Reading a nanobody interface on an anti-sigma factor antagonist, one residue at a time

The surface that this binder covers is mostly helical and mostly greasy. Nonpolar side chains form its middle, several lysines add positive charge around them, and a short loop contributes a polar glutamine. The target is an anti-sigma factor antagonist from an uncultured Sulfurovum species, and the chain used here may be one domain of it. Proteins of this family help bacteria control transcription by binding anti-sigma factors. The binder is a nanobody, a single antibody domain that reaches its target through three loops, CDR1, CDR2 and CDR3.

Nothing described here has been made or tested in a laboratory: the structures and the binding effects are all computed predictions.

Target sequence: MTKITQVENSKQIIVDIKRKKLDVSNMKALKDDILKVIGEENHHLIINLKEVEFIDSSGLSVLISVFKHLKTLEGSLELSALNEQPIELLEITQLDKIFTITEASN

Starting nanobody: QVQLQESGGGLVQAGGSLRLSCAVSGSISGILFLDWYRQAPGKQRELVASLNFVDTAKYADSVKGRFTITRDNAKNTVYLQMNSLKPEDTAVYYCHARDLLIGARPPVAHYWGQGTQVTVSS

Predicted starting complex, target first:
Amino acid sequence: MTKITQVENSKQIIVDIKRKKLDVSNMKALKDDILKVIGEENHHLIINLKEVEFIDSSGLSVLISVFKHLKTLEGSLELSALNEQPIELLEITQLDKIFTITEASN
Amino acid sequence: QVQLQESGGGLVQAGGSLRLSCAVSGSISGILFLDWYRQAPGKQRELVASLNFVDTAKYADSVKGRFTITRDNAKNTVYLQMNSLKPEDTAVYYCHARDLLIGARPPVAHYWGQGTQVTVSS
Repeated sequence: MTKITQVENSKQIIVDIKRKKLDVSNMKALKDDILKVIGEENHHLIINLKEVEFIDSSGLSVLISVFKHLKTLEGSLELSALNEQPIELLEITQLDKIFTITEASN
Repeated sequence: QVQLQESGGGLVQAGGSLRLSCAVSGSISGILFLDWYRQAPGKQRELVASLNFVDTAKYADSVKGRFTITRDNAKNTVYLQMNSLKPEDTAVYYCHARDLLIGARPPVAHYWGQGTQVTVSS
């Protein structure tokens, strides 16, 4: 489940991930939801991971796929409000050097 | 399972050029990082160049401006173009891939080629 917010004075859309885990059990549904949000016009996304406490390699593959897709559209992807385990996963894979990671916007 | 095979090494005069190739089994487009390492006699293996999955390259300081890493997804091949070669570039060059391994911990797999010798004579 996701929540969508339009960022004022920006082309960016915030996608709030309303799950505690990103794994094989929800990866397909999540990917489909995000791709629908991107659609034809929303090419600059911020994925808010505040509620996400755990990501495995299946969940990470969703983020990789979304990033590649947005890159082909000359768009952008930011990941925000990462918890400890997701940060560690990105560091181990060295994807922290590729993804744009920001703090929560408050 | 990813398999890597290097080719294109050999003997070259200082100031010359050489292009290394690395044939990759399976799809190259999904691989997170494609790298070249080298190991000179009596020295530790060192990273020379790295290309990430969105084609951003990084280079060791000793080769910046002389070496270029590229890939051809249609041929599943990684290249290292080496220009202005110096005797100090003499080493065995290894192709390396870092890929996401679903279900693994850590979720990264590392694959190495057998290496190809580059000898730069003065």

Residues are numbered sequentially along each chain, not by an antibody scheme. In the starting model, binder Phe53 in CDR2 sits deepest in the greasy patch, against target Ile64, Phe67, Lys68, Leu95 and Ile98. Binder Phe33 in CDR1 packs against target Gln94 and Ile98. CDR3 covers target Ser57, Leu89 and Thr93. Each mutant below was built on the running best, meaning the best design up to that point.

1. The first mutant carried one change in CDR2, Lys58 to Arg. The old lysine sat close to target Lys97, an unfavorable pairing of like charges. Predicted binding was essentially unchanged, and the starting design remained the running best. The arginine made no steady contact with the target. Since both side chains are positively charged, the swap probably did little to alter the charge balance here.

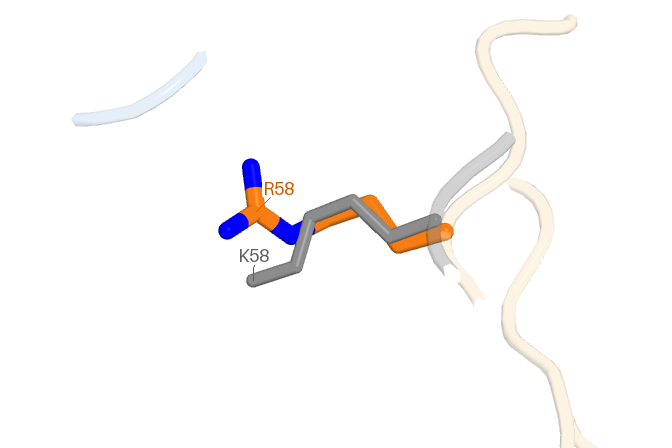
Close-up of Lys58 to Arg, with the old side chain in gray and the new one in orange; no target residue, which would be blue, is close enough to be drawn. Dashes in these pictures mark polar contacts in a single prediction; the discussion ignores those that don't recur across predictions.

2. Next came a single change in CDR1, Leu32 to Ala. In the starting model this leucine made only slight contact with target Ile64 and Leu95. Predicted binding was far weaker, so the change was dropped. The model no longer gave a dependable placement for the alanine, so its contacts can't be read. Alanine is much smaller than leucine, and the likely cost is lost greasy bulk beside a nonpolar part of the target.

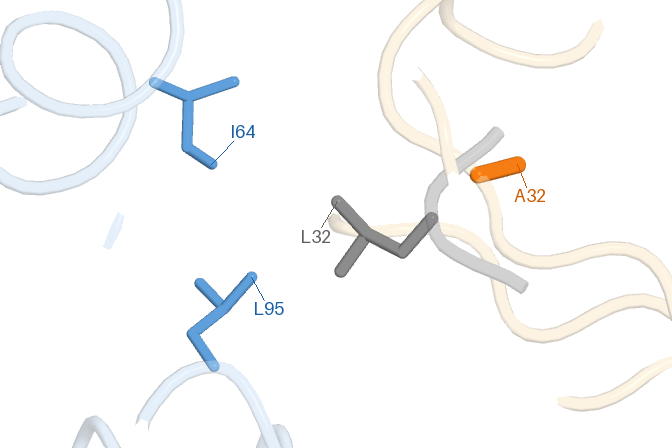
Close-up of Leu32 to Ala, with target Ile64 and Leu95.

3. This mutant combined two CDR2 changes, Asn52 to Asp and Lys58 to Arg. Asn52 had packed against target Ile98, and Lys58 was still near target Lys97. Predicted binding was stronger, and the pair became the running best. Asp52 kept the contact with Ile98, while the Arg58 side chain now hydrogen-bonded to the backbone of Lys97. Arginine alone had made no difference in the first mutant, so the aspartate appears to matter, at least alongside Arg58. Its negative charge may suit a surface with several lysines.

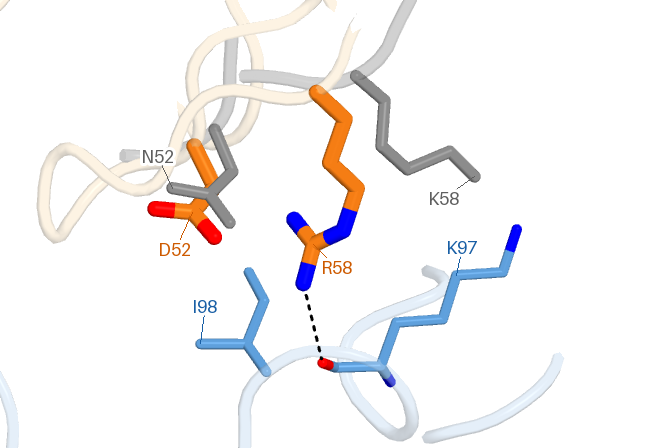
Close-up of Asn52 to Asp and Lys58 to Arg, with target Lys97 and Ile98.

4. Here the single change was Asp99 to Arg in CDR3, at a position with no steady contact to the target. The computed result was stronger binding, and Arg99 was carried forward. The arginine made no steady contact either. The contacts therefore don't explain the gain, and a simple charge argument doesn't help, because the change adds positive charge to a binder facing lysines.

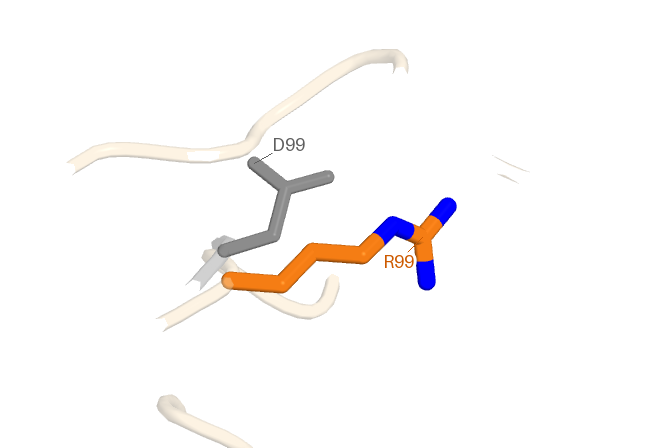
Close-up of Asp99 to Arg; no target residue is close enough to be drawn.

5. Two changes were made together, Arg58 to Ser in CDR2 and Leu100 to Ile in CDR3. Arg58 had been hydrogen-bonded to the backbone of target Lys97, and Leu100 had packed against target Ser57. Predicted binding dropped sharply, and the running best stayed in place. Ser58 made no steady contact, whereas Ile100 kept Ser57 and added Leu60. Serine is short and uncharged, so losing arginine's reach may have contributed, though the pair can't show how much each change cost.

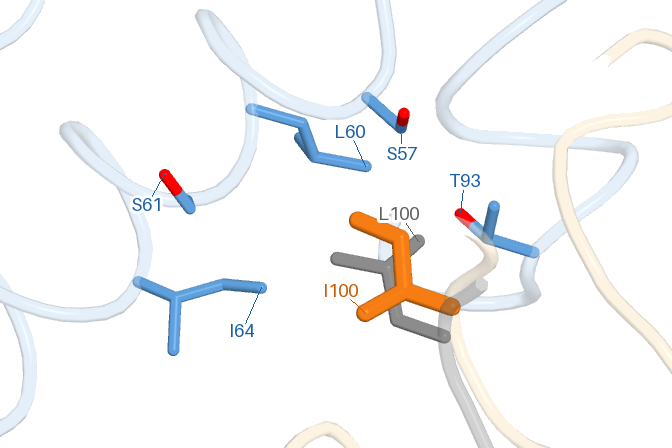
Close-up of Leu100 to Ile, with target Ser57, Leu60, Ser61, Ile64 and Thr93.

6. The changes were Phe33 to Tyr in CDR1 and Pro107 to Gly in CDR3. Phe33 had packed against target Gln94 and Ile98, and Pro107 against target Leu89 and Ile92. This mutant was predicted to bind more weakly, and neither change was kept. Tyr33 held both of the old contacts and added a side-chain hydrogen bond to the backbone of Gln94. Gly107 was left with a glancing contact to Thr93, although neighboring Pro106 picked up Leu89 and Leu100 picked up Leu60. Glycine has no side chain to pack with, which may outweigh the tyrosine's extra bond.

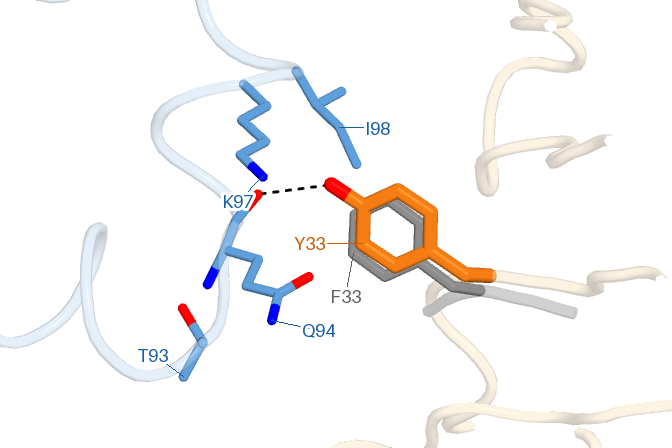
Close-up of Phe33 to Tyr, with target Thr93, Gln94, Lys97 and Ile98.

7. This pair was Arg58 to Trp in CDR2 and Leu101 to Pro in CDR3. Arg58 supplied the hydrogen bond to the backbone of target Lys97, and the backbone of Leu101 bonded to target Ser57. The prediction was far weaker binding, so the running best didn't change. Trp58 made no steady contact. Pro101 kept its backbone bond, but Val54 lost Lys68, Ile102 lost Ser57 and Pro107 lost Leu89. Proline is rigid and may have disturbed the loop, yet the two changes can't be separated.

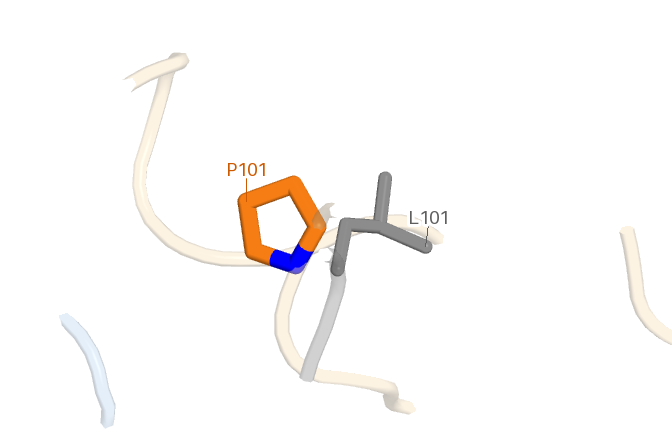
Close-up of Leu101 to Pro; no target residue is close enough to be drawn.

8. Two side chains were enlarged, Leu32 to Phe in CDR1 and Val54 to Phe in CDR2. Leu32 had packed against target Leu95, and Val54 against target Phe67, Lys68 and Lys71. Predicted binding was far weaker, and both changes were set aside. On paper the contacts grew: Phe32 added Thr93 and Phe54 added Ile98. Phe53, however, lost its contact with Phe67. Crowding by the extra bulk is a plausible reason.

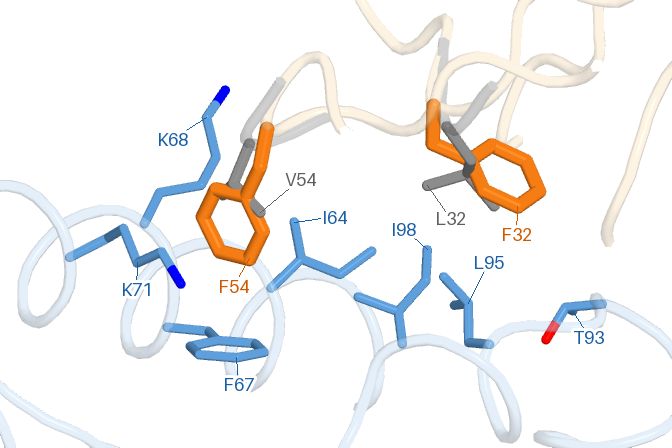
Close-up of Leu32 to Phe and Val54 to Phe, with target Ile64, Phe67, Lys68, Lys71, Thr93, Leu95 and Ile98.

9. The changes were Ile28 to Thr in CDR1 and Arg98 to Leu in CDR3. Ile28 had no steady contact, while Arg98 hydrogen-bonded to target Gln94. Stronger binding was predicted, and the pair became part of the running best. Thr28 still touched nothing steadily, and Leu98 packed against Thr93 and Gln94. Nonpolar packing may serve better than the lost polar contact, but the two changes were never tried apart.

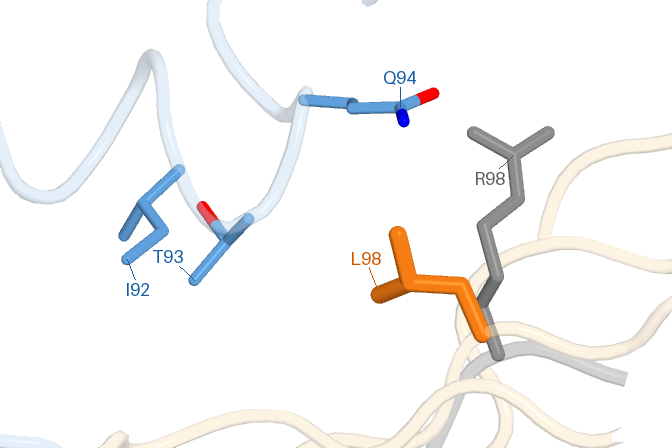
Close-up of Arg98 to Leu, with target Ile92, Thr93 and Gln94.

10. This mutant had Leu32 to Asp in CDR1 and Leu100 to Ile in CDR3. The leucines had packed against target Leu95 and Ser57, respectively. Predicted binding was far weaker, and the running best stood. The model couldn't place the mutant reliably, so no new contacts can be described. A charged aspartate is a poor match for greasy Leu95, which may account for part of the loss.

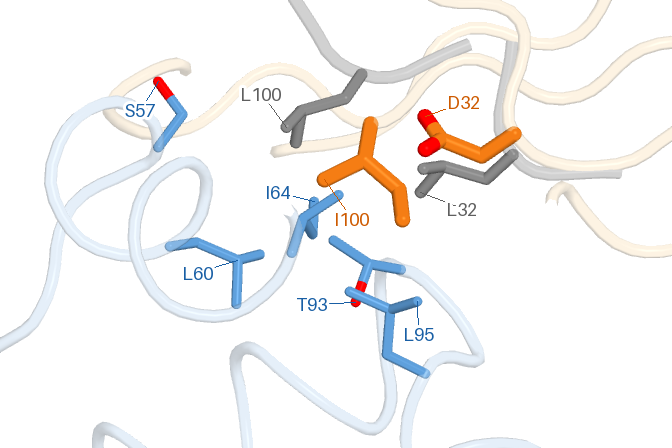
Close-up of Leu32 to Asp and Leu100 to Ile, laid onto the earlier design's pose, with target Ser57, Leu60, Ile64, Thr93 and Leu95.

11. The changes were Phe53 to Met in CDR2 and Ile102 to Ser in CDR3. Phe53 was in its deep position against target Ile64, Phe67, Lys68, Leu95 and Ile98, and Ile102 packed against target Ser57. Predicted binding came out level with the running best, which was kept. Met53 held all five contacts, while Ser102 only grazed Ser57. Leu32 gained Thr93 and Leu100 gained Leu60, but Gly103 lost its backbone bond to Ser57. Methionine is long and nonpolar, which probably lets it stand in for phenylalanine here.

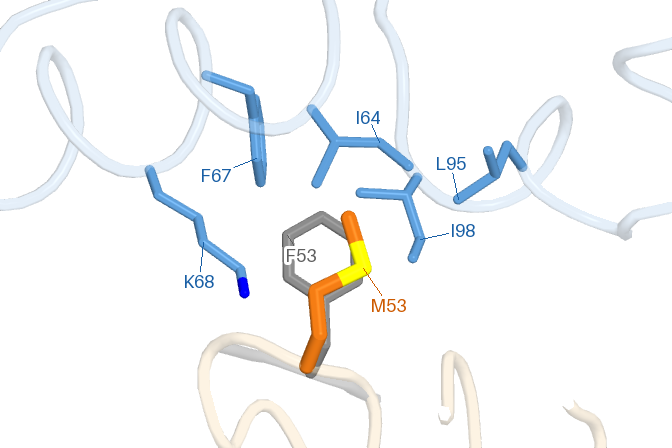
Close-up of Phe53 to Met, with target Ile64, Phe67, Lys68, Leu95 and Ile98.

12. Leu32 to Phe in CDR1 returned, now with Ala104 to Gly in CDR3. Leu32 packed against target Leu95, and Ala104 lightly touched target Ser57. The computed binding was far weaker, and neither change was adopted. Phe32 kept Leu95 and added Thr93, while Gly104 had no steady contact. The larger ring may fit poorly despite its extra contact, though the glycine could also have played a part.

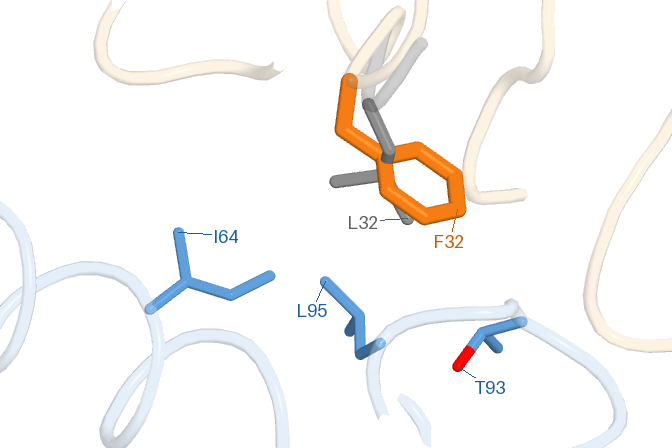
Close-up of Leu32 to Phe, with target Ile64, Thr93 and Leu95.

13. Two conservative CDR2 changes followed, Asp52 to Glu and Thr56 to Ser. Asp52 packed against target Ile98, and Thr56 made slight contact with target Lys71. Predicted binding was far weaker, leaving the running best as it was. Glu52 still packed against Ile98, and Ser56 even gained a hydrogen bond to Lys71. The contacts don't explain the loss. Glutamate keeps the negative charge but is longer, so size may matter at position 52 as well as charge.

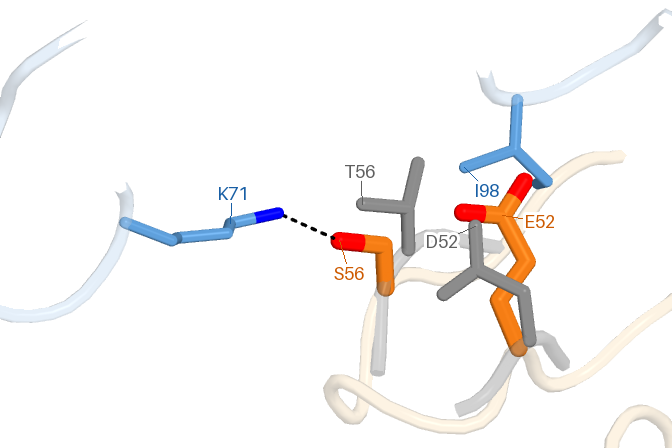
Close-up of Asp52 to Glu and Thr56 to Ser, with target Lys71 and Ile98.

14. Here Phe53 to Ile in CDR2 was paired with Leu100 to Ser in CDR3. Phe53 had its five contacts in the greasy patch, and Leu100 packed against target Ser57. The mutant was predicted to bind far more weakly and was not carried forward. Ile53 kept only Ile64 and Phe67, and Ser100 barely reached Ser57. Leu32 gained Thr93, but Gly103 lost its backbone bond to Ser57. Both new side chains are smaller, so lost packing is the likely reason.

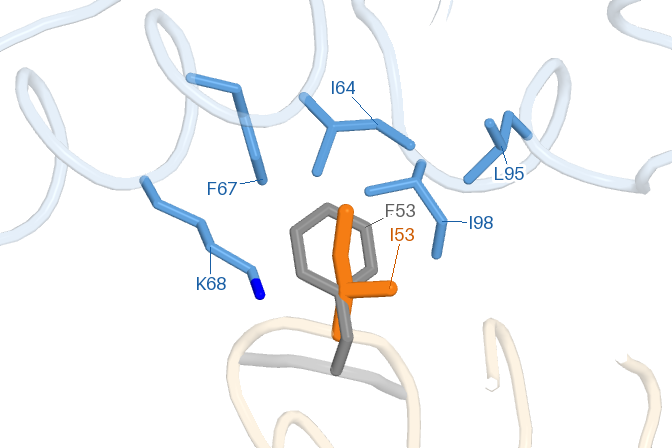
Close-up of Phe53 to Ile, with target Ile64, Phe67, Lys68, Leu95 and Ile98.

15. Val54 to Ile in CDR2 was combined with Pro107 to Gly in CDR3. Val54 packed against target Phe67, and Pro107 against target Leu89 and Ile92. Predicted binding fell a long way, and the running best was retained. Ile54 kept Phe67, but the whole binder shifted in the model. Gly107 formed a backbone bond to Ser57, while Ile102 and Gly103 lost their contacts with that residue and Val108 lost Thr93. Glycine's flexibility may have loosened CDR3, though the isoleucine isn't cleared.

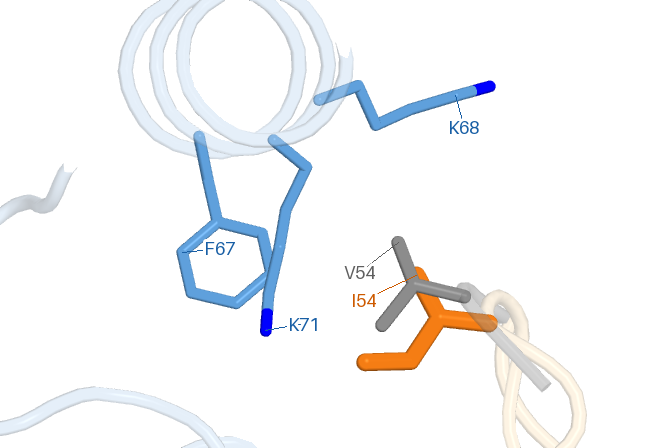
Close-up of Val54 to Ile, with target Phe67, Lys68 and Lys71.

16. This mutant changed Phe33 to Leu in CDR1 and Pro107 to Val in CDR3. Phe33 packed against target Gln94 and Ile98, and Pro107 against target Leu89 and Ile92. Far weaker binding was predicted, so the earlier residues stayed. Leu33 kept Gln94 but lost Ile98, and Val107 kept Leu89 but lost Ile92. Leucine lacks the broad, flat ring of phenylalanine, which may explain some of the loss.

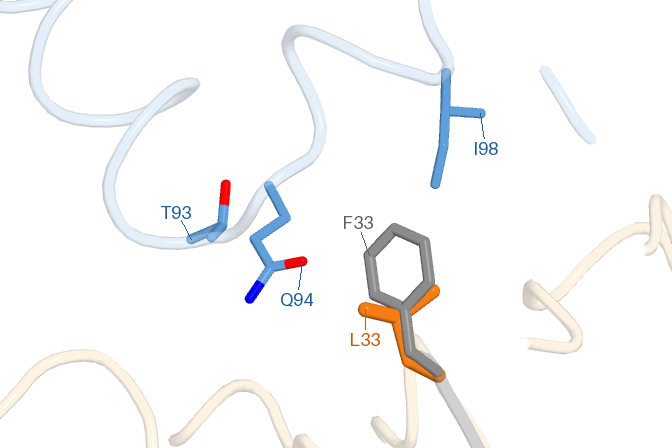
Close-up of Phe33 to Leu, with target Thr93, Gln94 and Ile98.

17. Phe33 to Ser in CDR1 came with His110 to Leu in CDR3. Phe33 held target Gln94 and Ile98, and His110 just touched Gln94. Again the prediction was far weaker binding, and the running best was unchanged. Neither new residue made steady contact with the target. Serine is small and polar, so it can't replace the packing of an aromatic ring.

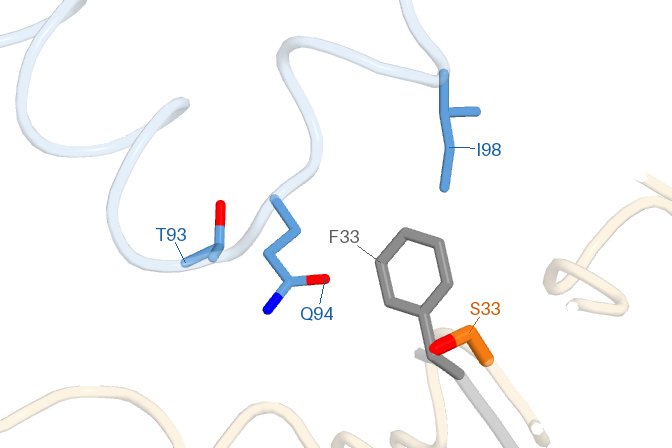
Close-up of Phe33 to Ser, with target Thr93, Gln94 and Ile98.

18. The last mutant made one change in CDR2, Asp52 to Trp. Asp52 packed against target Ile98. Predicted binding was far weaker, and the aspartate stayed. Trp52 packed against both Lys97 and Ile98, but Arg58 lost its side-chain hydrogen bond to the backbone of Lys97. A bulky, uncharged ring in place of a small, negative side chain may have upset this corner of the interface.

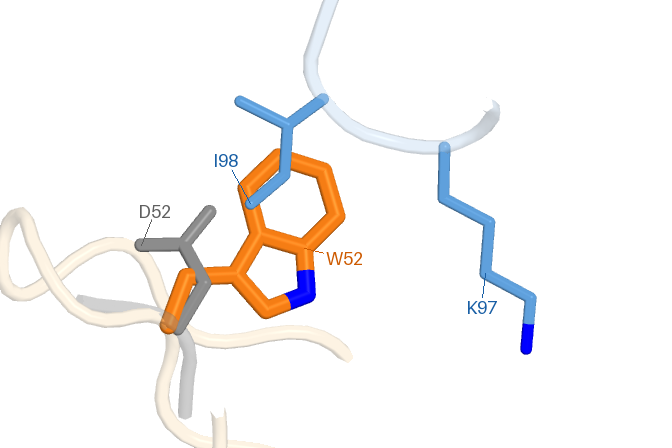
Close-up of Asp52 to Trp, with target Lys97 and Ile98.

The best design overall is therefore the one reached with the ninth mutant. It differs from the start by Ile28 to Thr, Asn52 to Asp, Lys58 to Arg, Arg98 to Leu and Asp99 to Arg, and its predicted binding is far stronger.

Best design: QVQLQESGGGLVQAGGSLRLSCAVSGSTSGILFLDWYRQAPGKQRELVASLDFVDTARYADSVKGRFTITRDNAKNTVYLQMNSLKPEDTAVYYCHALRLLIGARPPVAHYWGQGTQVTVSS

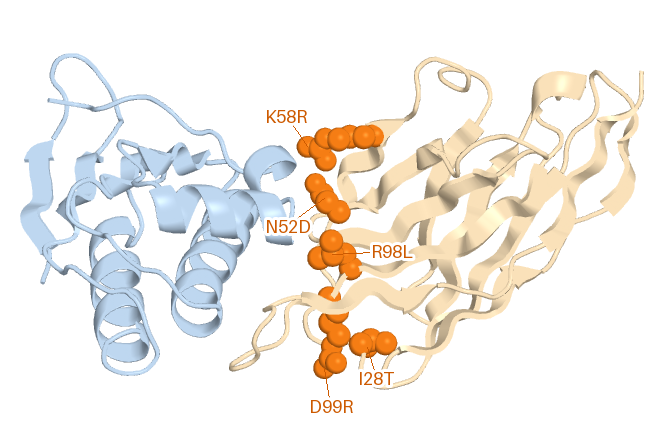
The whole final complex, with the target in pale blue, the binder in pale orange, and the side chains that differ from the start as orange spheres.

What does this target want from a binder? The predictions favor a snug, nonpolar core with a few well-placed polar groups at its edge. Position 32 wants leucine: alanine failed on its own, and aspartate and phenylalanine failed in pairs. Position 33 favors an aromatic ring. Leucine and serine fared worst there, and tyrosine came with a smaller loss, always alongside a second change. Position 53 needs a long or broad nonpolar side chain that fills the patch around target Ile64, Phe67 and Leu95. Phenylalanine does this, and methionine seems able to.

Near target Lys97 and Ile98, the predictions favor aspartate at 52, over asparagine and tryptophan and probably over glutamate. Arginine at 58 works well beside it, while serine and tryptophan there appeared only in weaker pairs. In CDR3, Leu98 and Arg99 belong to the best design, but Leu98 was tested only together with Thr28, and the benefit of Arg99 remains unexplained.

Valine at 54, leucine at 100 and proline at 107 are best left alone, since every mutant that altered them was predicted to bind more weakly, though never through a single change. The things to avoid are shrinking or charging position 32, trimming the aromatic ring at 33, and adding bulk simply to gain contacts. Several mutants touched more of the target and were still predicted to bind it less well.